# A minibinder for the nascent polypeptide-associated complex protein

## The starting design and how it sat

The starting design was a 74-residue minibinder that laid its C-terminal strand alongside a strand of the nascent polypeptide-associated complex protein from Thermoproteota.

Target sequence: MLRFNPNELKKQLKRLGLKNVDIETLEAEEIVIRKREGRELVLITPQALVVKMPGGALMLQAFAQQVEEREAGLETVGAEVSEEDVRLVAEQTGVSLEEARKALEEAEGDIAAAIMLIEERKRAGEGR

Starting binder: SASFRLVGDFDDDDDGPKTVPVNGKTVVVPAAIVKLFREAKRRYAKDFDEEAFAYVDPDDGKPVFIQVFIAKKQ

Predicted starting complex, target first:
Amino acid sequence: MLRFNPNELKKQLKRLGLKNVDIETLEAEEIVIRKREGRELVLITPQALVVKMPGGALMLQAFAQQVEEREAGLETVGAEVSEEDVRLVAEQTGVSLEEARKALEEAEGDIAAAIMLIEERKRAGEGR
Amino acid sequence: SASFRLVGDFDDDDDGPKTVPVNGKTVVVPAAIVKLFREAKRRYAKDFDEEAFAYVDPDDGKPVFIQVFIAKKQ
Repeated sequence: MLRFNPNELKKQLKRLGLKNVDIETLEAEEIVIRKREGRELVLITPQALVVKMPGGALMLQAFAQQVEEREAGLETVGAEVSEEDVRLVAEQTGVSLEEARKALEEAEGDIAAAIMLIEERKRAGEGR
Repeated sequence: SASFRLVGDFDDDDDGPKTVPVNGKTVVVPAAIVKLFREAKRRYAKDFDEEAFAYVDPDDGKPVFIQVFIAKKQ
């Protein structure tokens, strides 16, 4: 069984000349890594450490007993519409969540284009 | 190719810094990270499969170096 020891990591970093780094445990139910080819690697109940390096870079080490690998979806790469984006568009334009989602789908996930689409529709109705 | 893999050659005995393309940028992996990841990979290789990734945080443009260990199937 894997034994996760932050003190050992801190010692290793000191041997490598890295002092005063911040090491934190990351408590997560899942870690999802979306690879460039569109597949997702999902770590289930991982044990993870995050290290903030000098200069602002981050390092993450994660261990998982269970993992799932799945496709992120074949329908439209980069056109995935998230609920956060839907809420953002709705808040910026004042329309319902359903209208914001539809605009985002028509704009293929482009928030700025979705807002412009909604604003254009409003202007056409108001400019009467 | 898999530009998200930090160092496709962690089996390399070279502890020097490495460069990795990430979204059209060249990201330098510091030698300390390379050595740490290589030592960890070797330590856990018997029981775990290993993957490493580089990512660039969109908020501040700073790199994130990720090493993942996945338990081998029983």

Binder residues Pro63 to Ala71 formed this pairing strand, with backbone hydrogen bonds to target Leu58, Leu60, Ala62 and Ala64. The binder's helix covered a hydrophobic patch that included target Leu9, Leu16, Met53 and Met59. Nearby, binder Phe48 met target Phe63, and binder Phe53 met target Ile33 and Lys35.

All structures and outcomes here came from models, and experiments might show something different. Each step mutated the parent, meaning the best design so far, and only a superior variant replaced it.

## The pairing strand and its surroundings

Step 1 introduced Val64Tyr/Gln67Ser, and predicted binding was greatly reduced. Tyr64 lay against target Leu58 as valine had. Ser67 kept the backbone pairing but lost glutamine's hydrogen bond to target Gln61, probably because serine is too short to reach. That loss was a plausible cause, although the tyrosine could also have contributed.

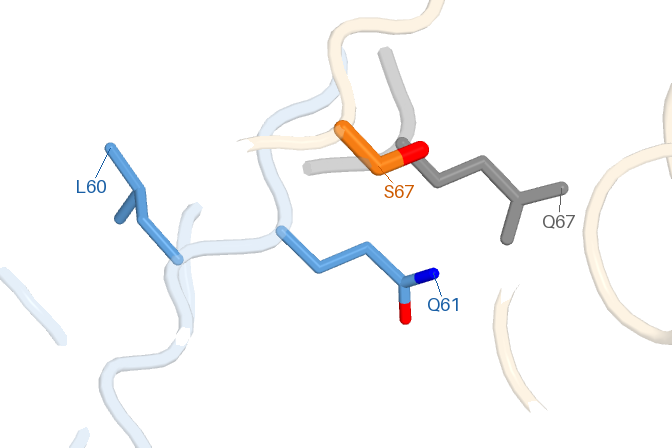
Gln67Ser beside target Leu60 and Gln61, with the old side chain gray, the new one orange and target residues blue. Throughout, dashed lines are the polar contacts of just the one model drawn; some don't hold up in repeat predictions, and the text doesn't count them.

In step 2, Ser3Asp/Phe48Trp left predicted binding unchanged. Binder position 3 only grazed target Arg36 before and after, so the new negative charge found no salt bridge. Trp48 took over the contact with target Phe63, suggesting room for a larger ring.

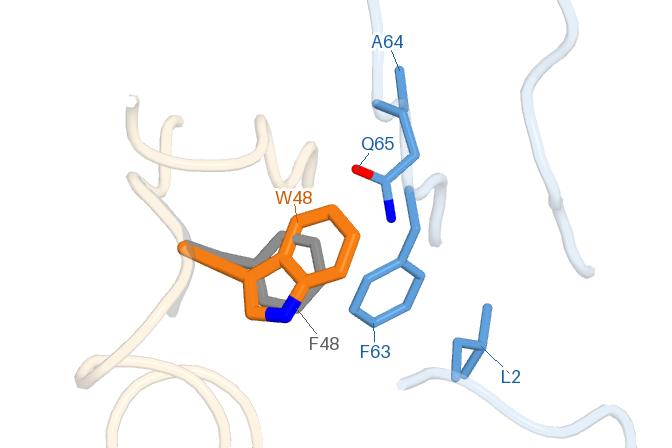
Phe48Trp near target Phe63, Ala64 and Gln65.

Step 3, Asn23Tyr/Phe48His, was predicted to be harmless. The binder's loop residue 23 went from no lasting contact to brushing target Arg36. His48, smaller and more polar than phenylalanine, still rested on target Phe63.

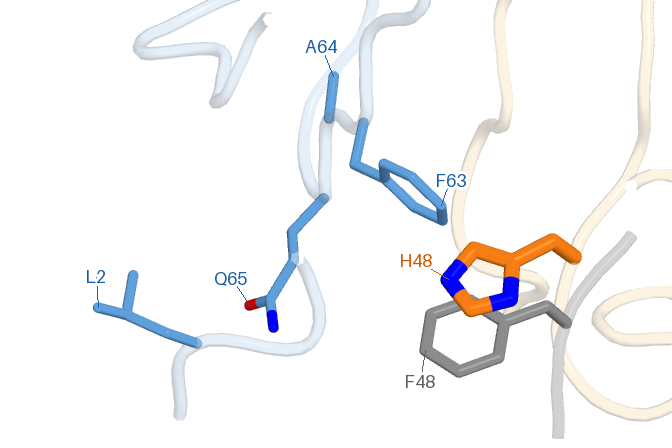
Phe48His near target Phe63, Ala64 and Gln65.

With Ala2Lys/Gly16Glu in step 4, the modelled interaction stayed about as strong. Neither binder position had held a stable contact. Lys2 now just reached target Arg34 and Glu16 remained clear of the target, so neither charge gained a partner.

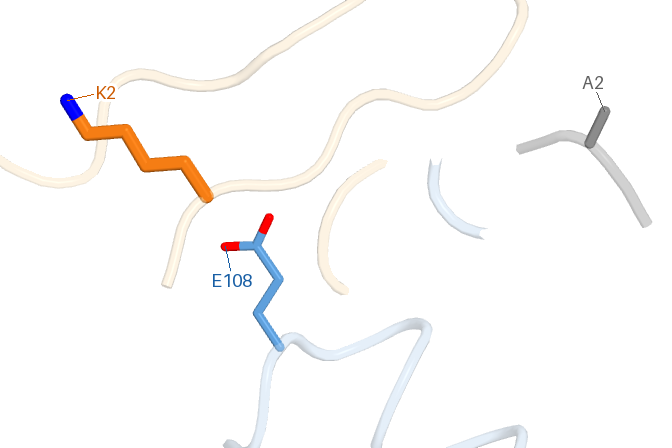
Ala2Lys and target Glu108, with the old binder overlaid on the new pose.

Step 5 brought Phe69Leu/Ala71Asn, and the predicted effect was neutral. Leu69 preserved the backbone pairing and the contact with target Phe63, so an aromatic ring seemed unnecessary there. Asn71 kept its own pairing and added a hydrogen bond to target Gln65. Exposed hydrogen bonds often gain little, because water offers the same interaction.

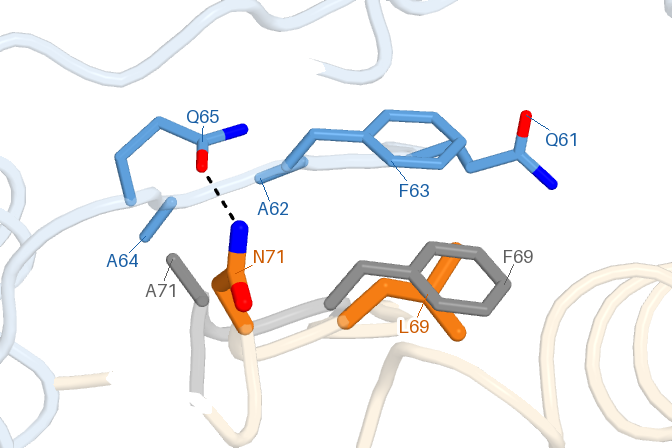
Phe69Leu/Ala71Asn along target Gln61 to Gln65.

## The hydrophobic patch and the start of the pairing strand

Ile33Val/Lys35Leu, in step 6, made no real difference to predicted binding. The shorter Val33 kept target Met53 but let go of target Met59. Leu35 only skimmed target Leu16, where the lysine had lain against it. A more hydrophobic side chain, in other words, did not produce closer packing.

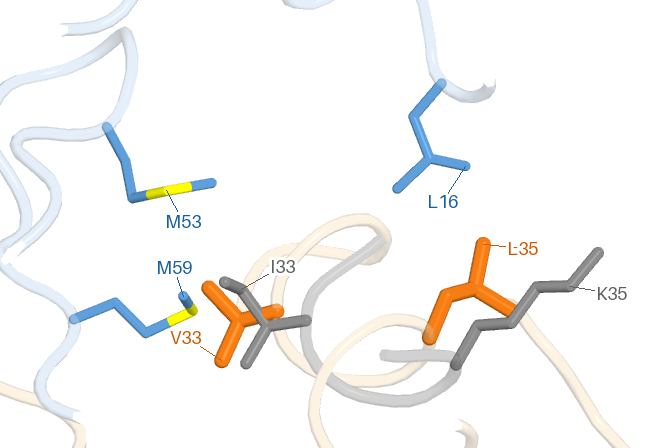
Ile33Val/Lys35Leu with target Leu16, Met53 and Met59.

Step 7 tried Lys62Gln/Val64Trp, which was level with the parent by the score. Lys62 had hydrogen-bonded to the backbone of target Gly55, and Gln62 bonded to that of Gly56 instead. Trp64 spread from target Leu58 onto Val50 and Leu60 without evident gain. This tolerance of bulk made Gln67Ser the likelier cause of the loss in step 1.

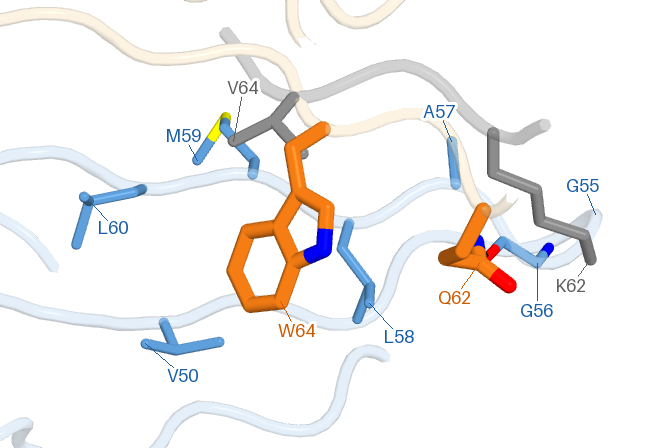
Lys62Gln/Val64Trp beside target Val50 and Gly55 to Leu60.

## The N-terminal strands and the binder's sheet

Step 8 combined Gly8Glu/Phe48Tyr, and predicted binding was improved. Gly8 had made no lasting contact, whereas Glu8 lay against target Arg36 and formed a salt bridge with it. Tyr48 kept the contact with target Phe63 and added a hydrogen bond to target Gln65, which phenylalanine's hydroxyl-free ring could not make. The binder's N-terminus also engaged, with Ala2 pairing with the backbone of target Glu30 and Val32. Either mutation could have supplied the gain, and both were carried forward in the new parent.

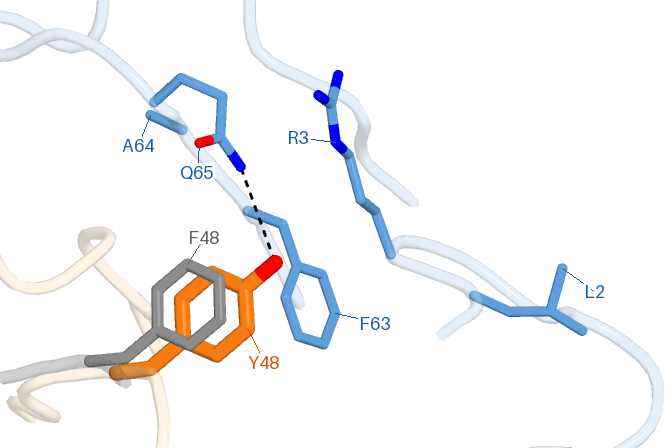
Phe48Tyr among target Arg3, Phe63, Ala64 and Gln65.

For Ala2Pro/Ala71Pro in step 9, the predicted effect was neutral. Proline has no backbone NH to donate, and both positions lost their strand hydrogen bonds. Pro2 left the target, while Pro71 still leaned on target Ala64 and Gln65. Pairing at the binder's two ends appeared dispensable, though a new salt bridge from binder Glu39 to target Arg15 may have compensated.

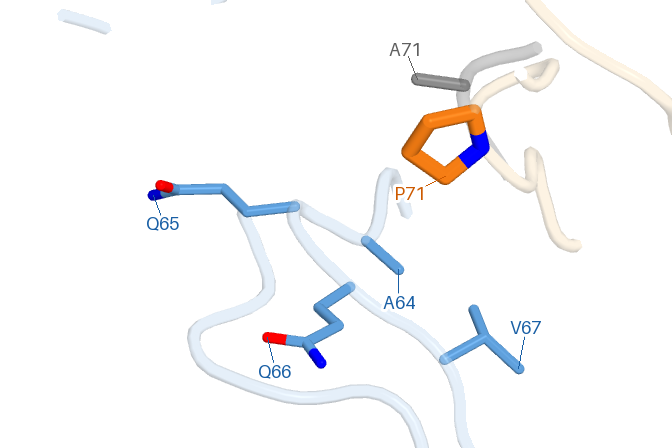
Ala71Pro beside target Ala64 to Val67.

In step 10, Glu51Leu/Gln67Trp made the modelled interaction much weaker. Leu51 gave up the salt bridge to target Lys35 and scarcely reached target Leu41. Trp67 pressed against target Met59 and Gln61 but lacked glutamine's side-chain hydrogen bond. The binder shifted and Ala2 came unpaired, perhaps because the large ring fitted poorly in the middle of the interface.

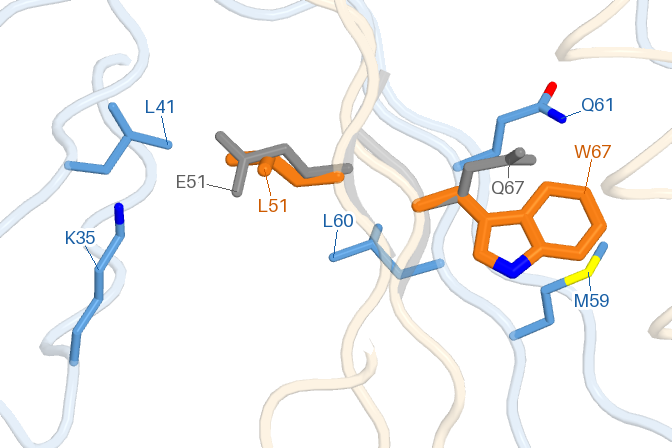
Gln67Trp/Glu51Leu with target Lys35, Leu41, Met59 and Gln61.

Step 11, Glu51Asp/Ile66Met, left predicted binding where it was. Met66 replaced isoleucine against target Leu60, one hydrophobic side chain for another. The shorter Asp51 lost the salt bridge to target Lys35. That bridge therefore looked expendable, which pointed toward position 67 as the main problem in step 10.

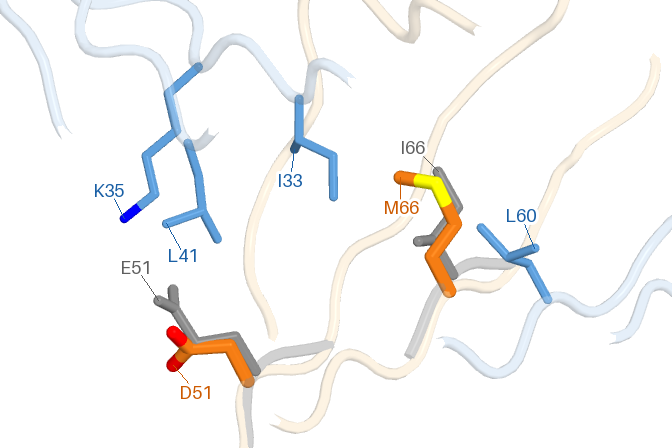
Ile66Met/Glu51Asp with target Ile33, Lys35, Leu41 and Leu60.

Leu6Gln/Phe53Glu followed in step 12 and was predicted to be harmful. Leu6 had paired with the backbone of target Arg34, while Gln6 lay against target Lys35 and Arg36 and bonded to the latter's backbone. Phe53 had covered target Ile33, Lys35 and Leu41, but Glu53 made only glancing contact with Ile33. Putting a charge in place of that hydrophobic cover was probably costly, although the N-terminal pairing also loosened.

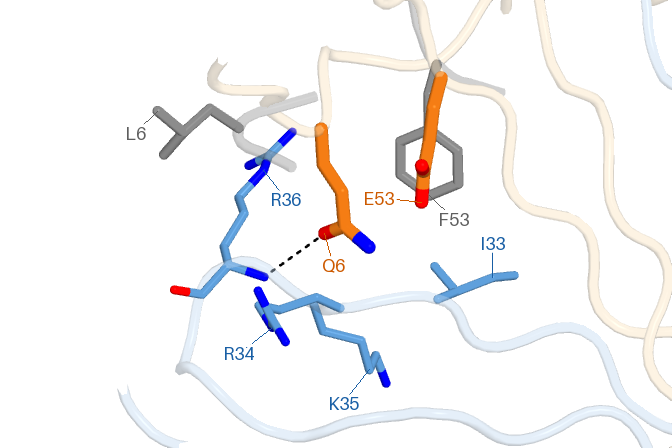
Leu6Gln/Phe53Glu beside target Ile33 to Arg36, with the old binder overlaid on the new pose.

After Phe4Val/Lys35Tyr in step 13, the modelled interaction was neither stronger nor weaker. Phe4 had touched target Ile31 and Leu60 and paired with target Val32 and Arg34, all of which Val4 lost as the binder shifted. Tyr35 extended the contact with target Leu16 to Leu13 and Gln12, hydrogen-bonding to the latter. Gains on the helix may have offset losses on the strand.

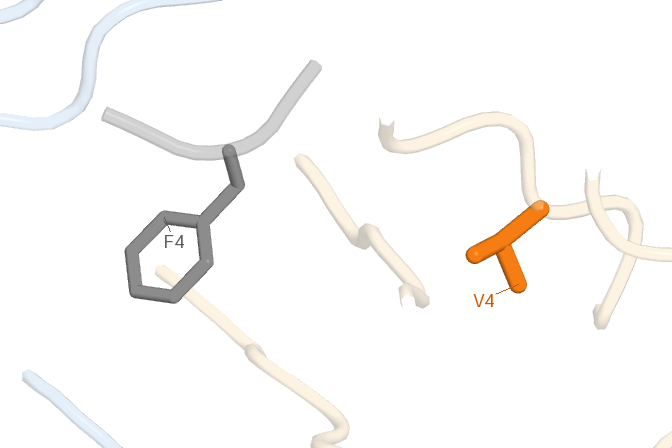
Phe4Val, with the old binder overlaid on the new pose and no target residue near enough to draw.

## The middle of the pairing strand and its neighbours

Step 14 introduced Phe53Gln/Gln67Val, which was far inferior by the score. The binder could not be placed reliably, so its new contacts could not be read. The mutations removed both the ring that had covered target Ile33 and the amide that had bonded to target Gln61, and these losses may have compounded each other.

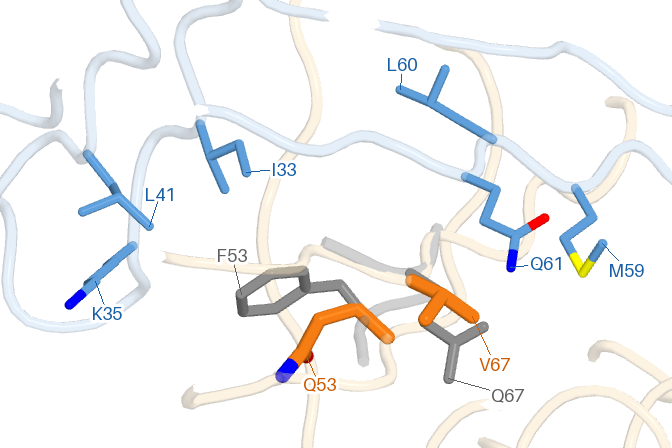
Gln67Val/Phe53Gln with target Ile33, Lys35, Leu41 and Gln61.

In step 15, Glu8Asp/Phe65Gln reduced predicted binding. Asp8 had the same charge as glutamate but less reach, and lost the salt bridge to target Arg36. Gln65 retained the backbone pairing with target Leu58 and Leu60, while binder Ala2 came unpaired. The lost bridge offered one explanation, and placing a polar side chain near the hydrophobic patch offered another.

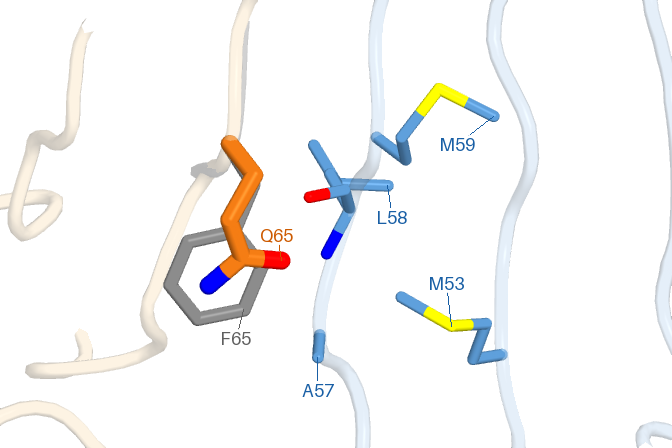
Phe65Gln near target Met53, Ala57, Leu58 and Met59.

The predicted effect of step 16, Ala2Asp/Phe69Thr, was negative. Asp2 lost its pairing with target Glu30 and Val32, possibly repelled by the glutamate, though unpairing had been tolerated in step 9. Thr69 kept its backbone bonds and still touched target Phe63, but offered less hydrophobic surface than phenylalanine or leucine. The contacts did not settle which mattered.

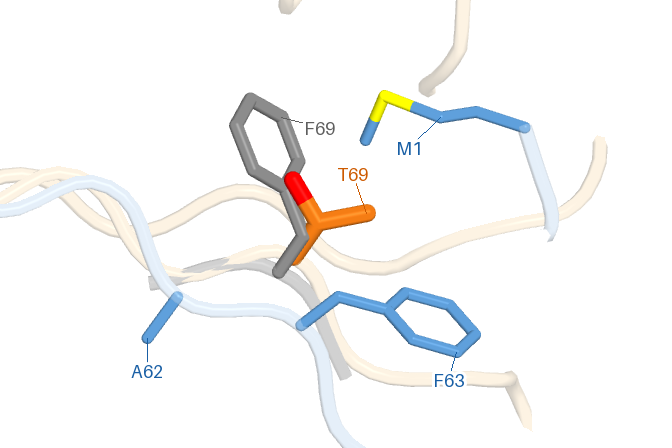
Phe69Thr with target Met1, Ala62 and Phe63.

Step 17, Ser1Lys/Gln67Val, weakened the modelled interaction. Ser1 had rested on target Glu30, whereas Lys1 only brushed it and target Ala28. Val67 kept the strand pairing and touched target Gln61 but could not hydrogen-bond to its side chain. The milder loss than in step 14, which shared Gln67Val, suggested that binder Phe53 mattered in its own right.

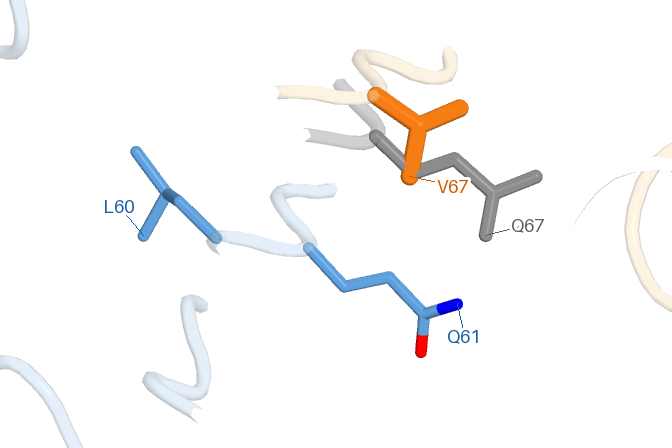
Gln67Val beside target Leu60 and Gln61.

## The helix face and its surroundings

Step 18 tried Leu36Phe/Tyr48Gly, and predicted binding was unchanged. Phe36 kept leucine's contacts with target Leu9, Gln12, Leu13, Leu16 and Met59, and also reached target Gln61. Gly48 lost both the contact with target Phe63 and the hydrogen bond to target Gln65. Either Tyr48 contributed little or the larger Phe36 made up for it.

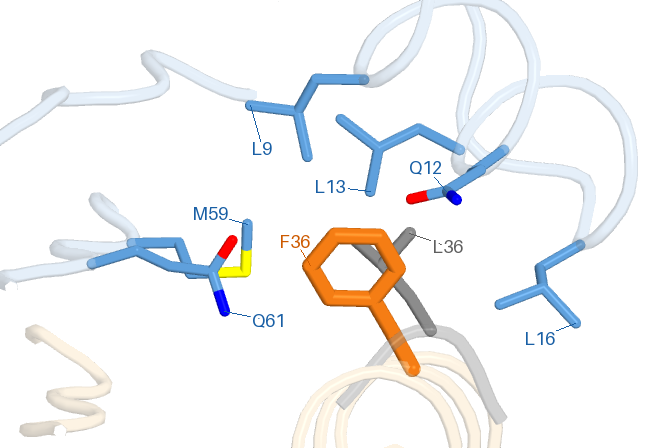
Leu36Phe among target Leu9, Gln12, Leu13, Leu16, Met59 and Gln61.

Step 19 brought Ser3Lys/Ala40Asn, which was predicted to be helpful. Lys3 lay against target Val32, which serine had only grazed. Ala40 had hardly reached target Gln61, but Asn40 hydrogen-bonded to both it and target Gln12. An amide can donate and accept hydrogen bonds, which suits a site between glutamines. Binder Ala32 and Ile33 also met target Leu18, and binder Glu39 bonded to target Gln12. Both mutations were kept, with their separate contributions unknown.

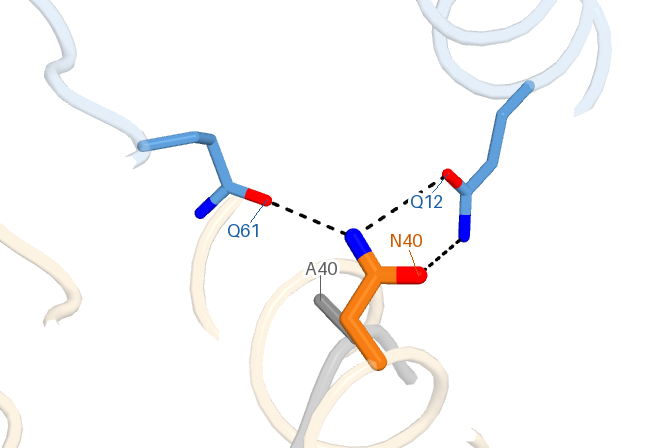
Ala40Asn with target Gln12 and Gln61.

## The resulting design

The best design overall carried Ser3Lys/Gly8Glu/Ala40Asn/Phe48Tyr. It was superior to the start by the score, and its interface was predicted with confidence.

Final binder: SAKFRLVEDFDDDDDGPKTVPVNGKTVVVPAAIVKLFRENKRRYAKDYDEEAFAYVDPDDGKPVFIQVFIAKKQ

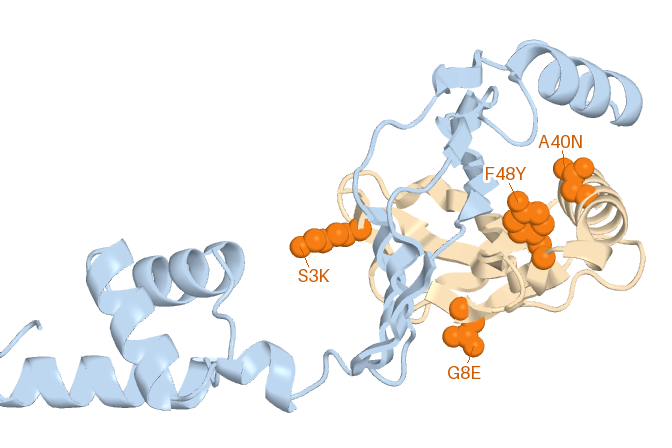
The final complex, with the target pale blue, the binder pale orange and side chains that differ from the start shown as orange spheres.

## What this target wants from a binder

The predictions favored a strand paired with target Leu58 to Ala64, with glutamine at binder position 67 bonding to target Gln61. Every variant that replaced it with serine, valine or tryptophan had reduced predicted binding. They also favored phenylalanine at binder position 53, over target Ile33 and Lys35, and hydrophobic side chains at binder positions 33, 36, 66 and 69.

Around that core, the models favored polar side chains that reached a partner: binder Glu8 for target Arg36, and binder Asn40 for target Gln12 and Gln61. These arrived with binder Tyr48 and Lys3 respectively, so neither was shown to help alone. Binder positions 35, 48, 62, 64 and 71 accepted different chemistry, and extra contacts often brought no predicted gain.

Beyond keeping Gln67, the predictions argued against polar replacements for binder Phe53. More tentatively, they disfavored polar residues at binder positions 65 and 69, aspartate at position 2 beside target Glu30, and shortening binder Glu8.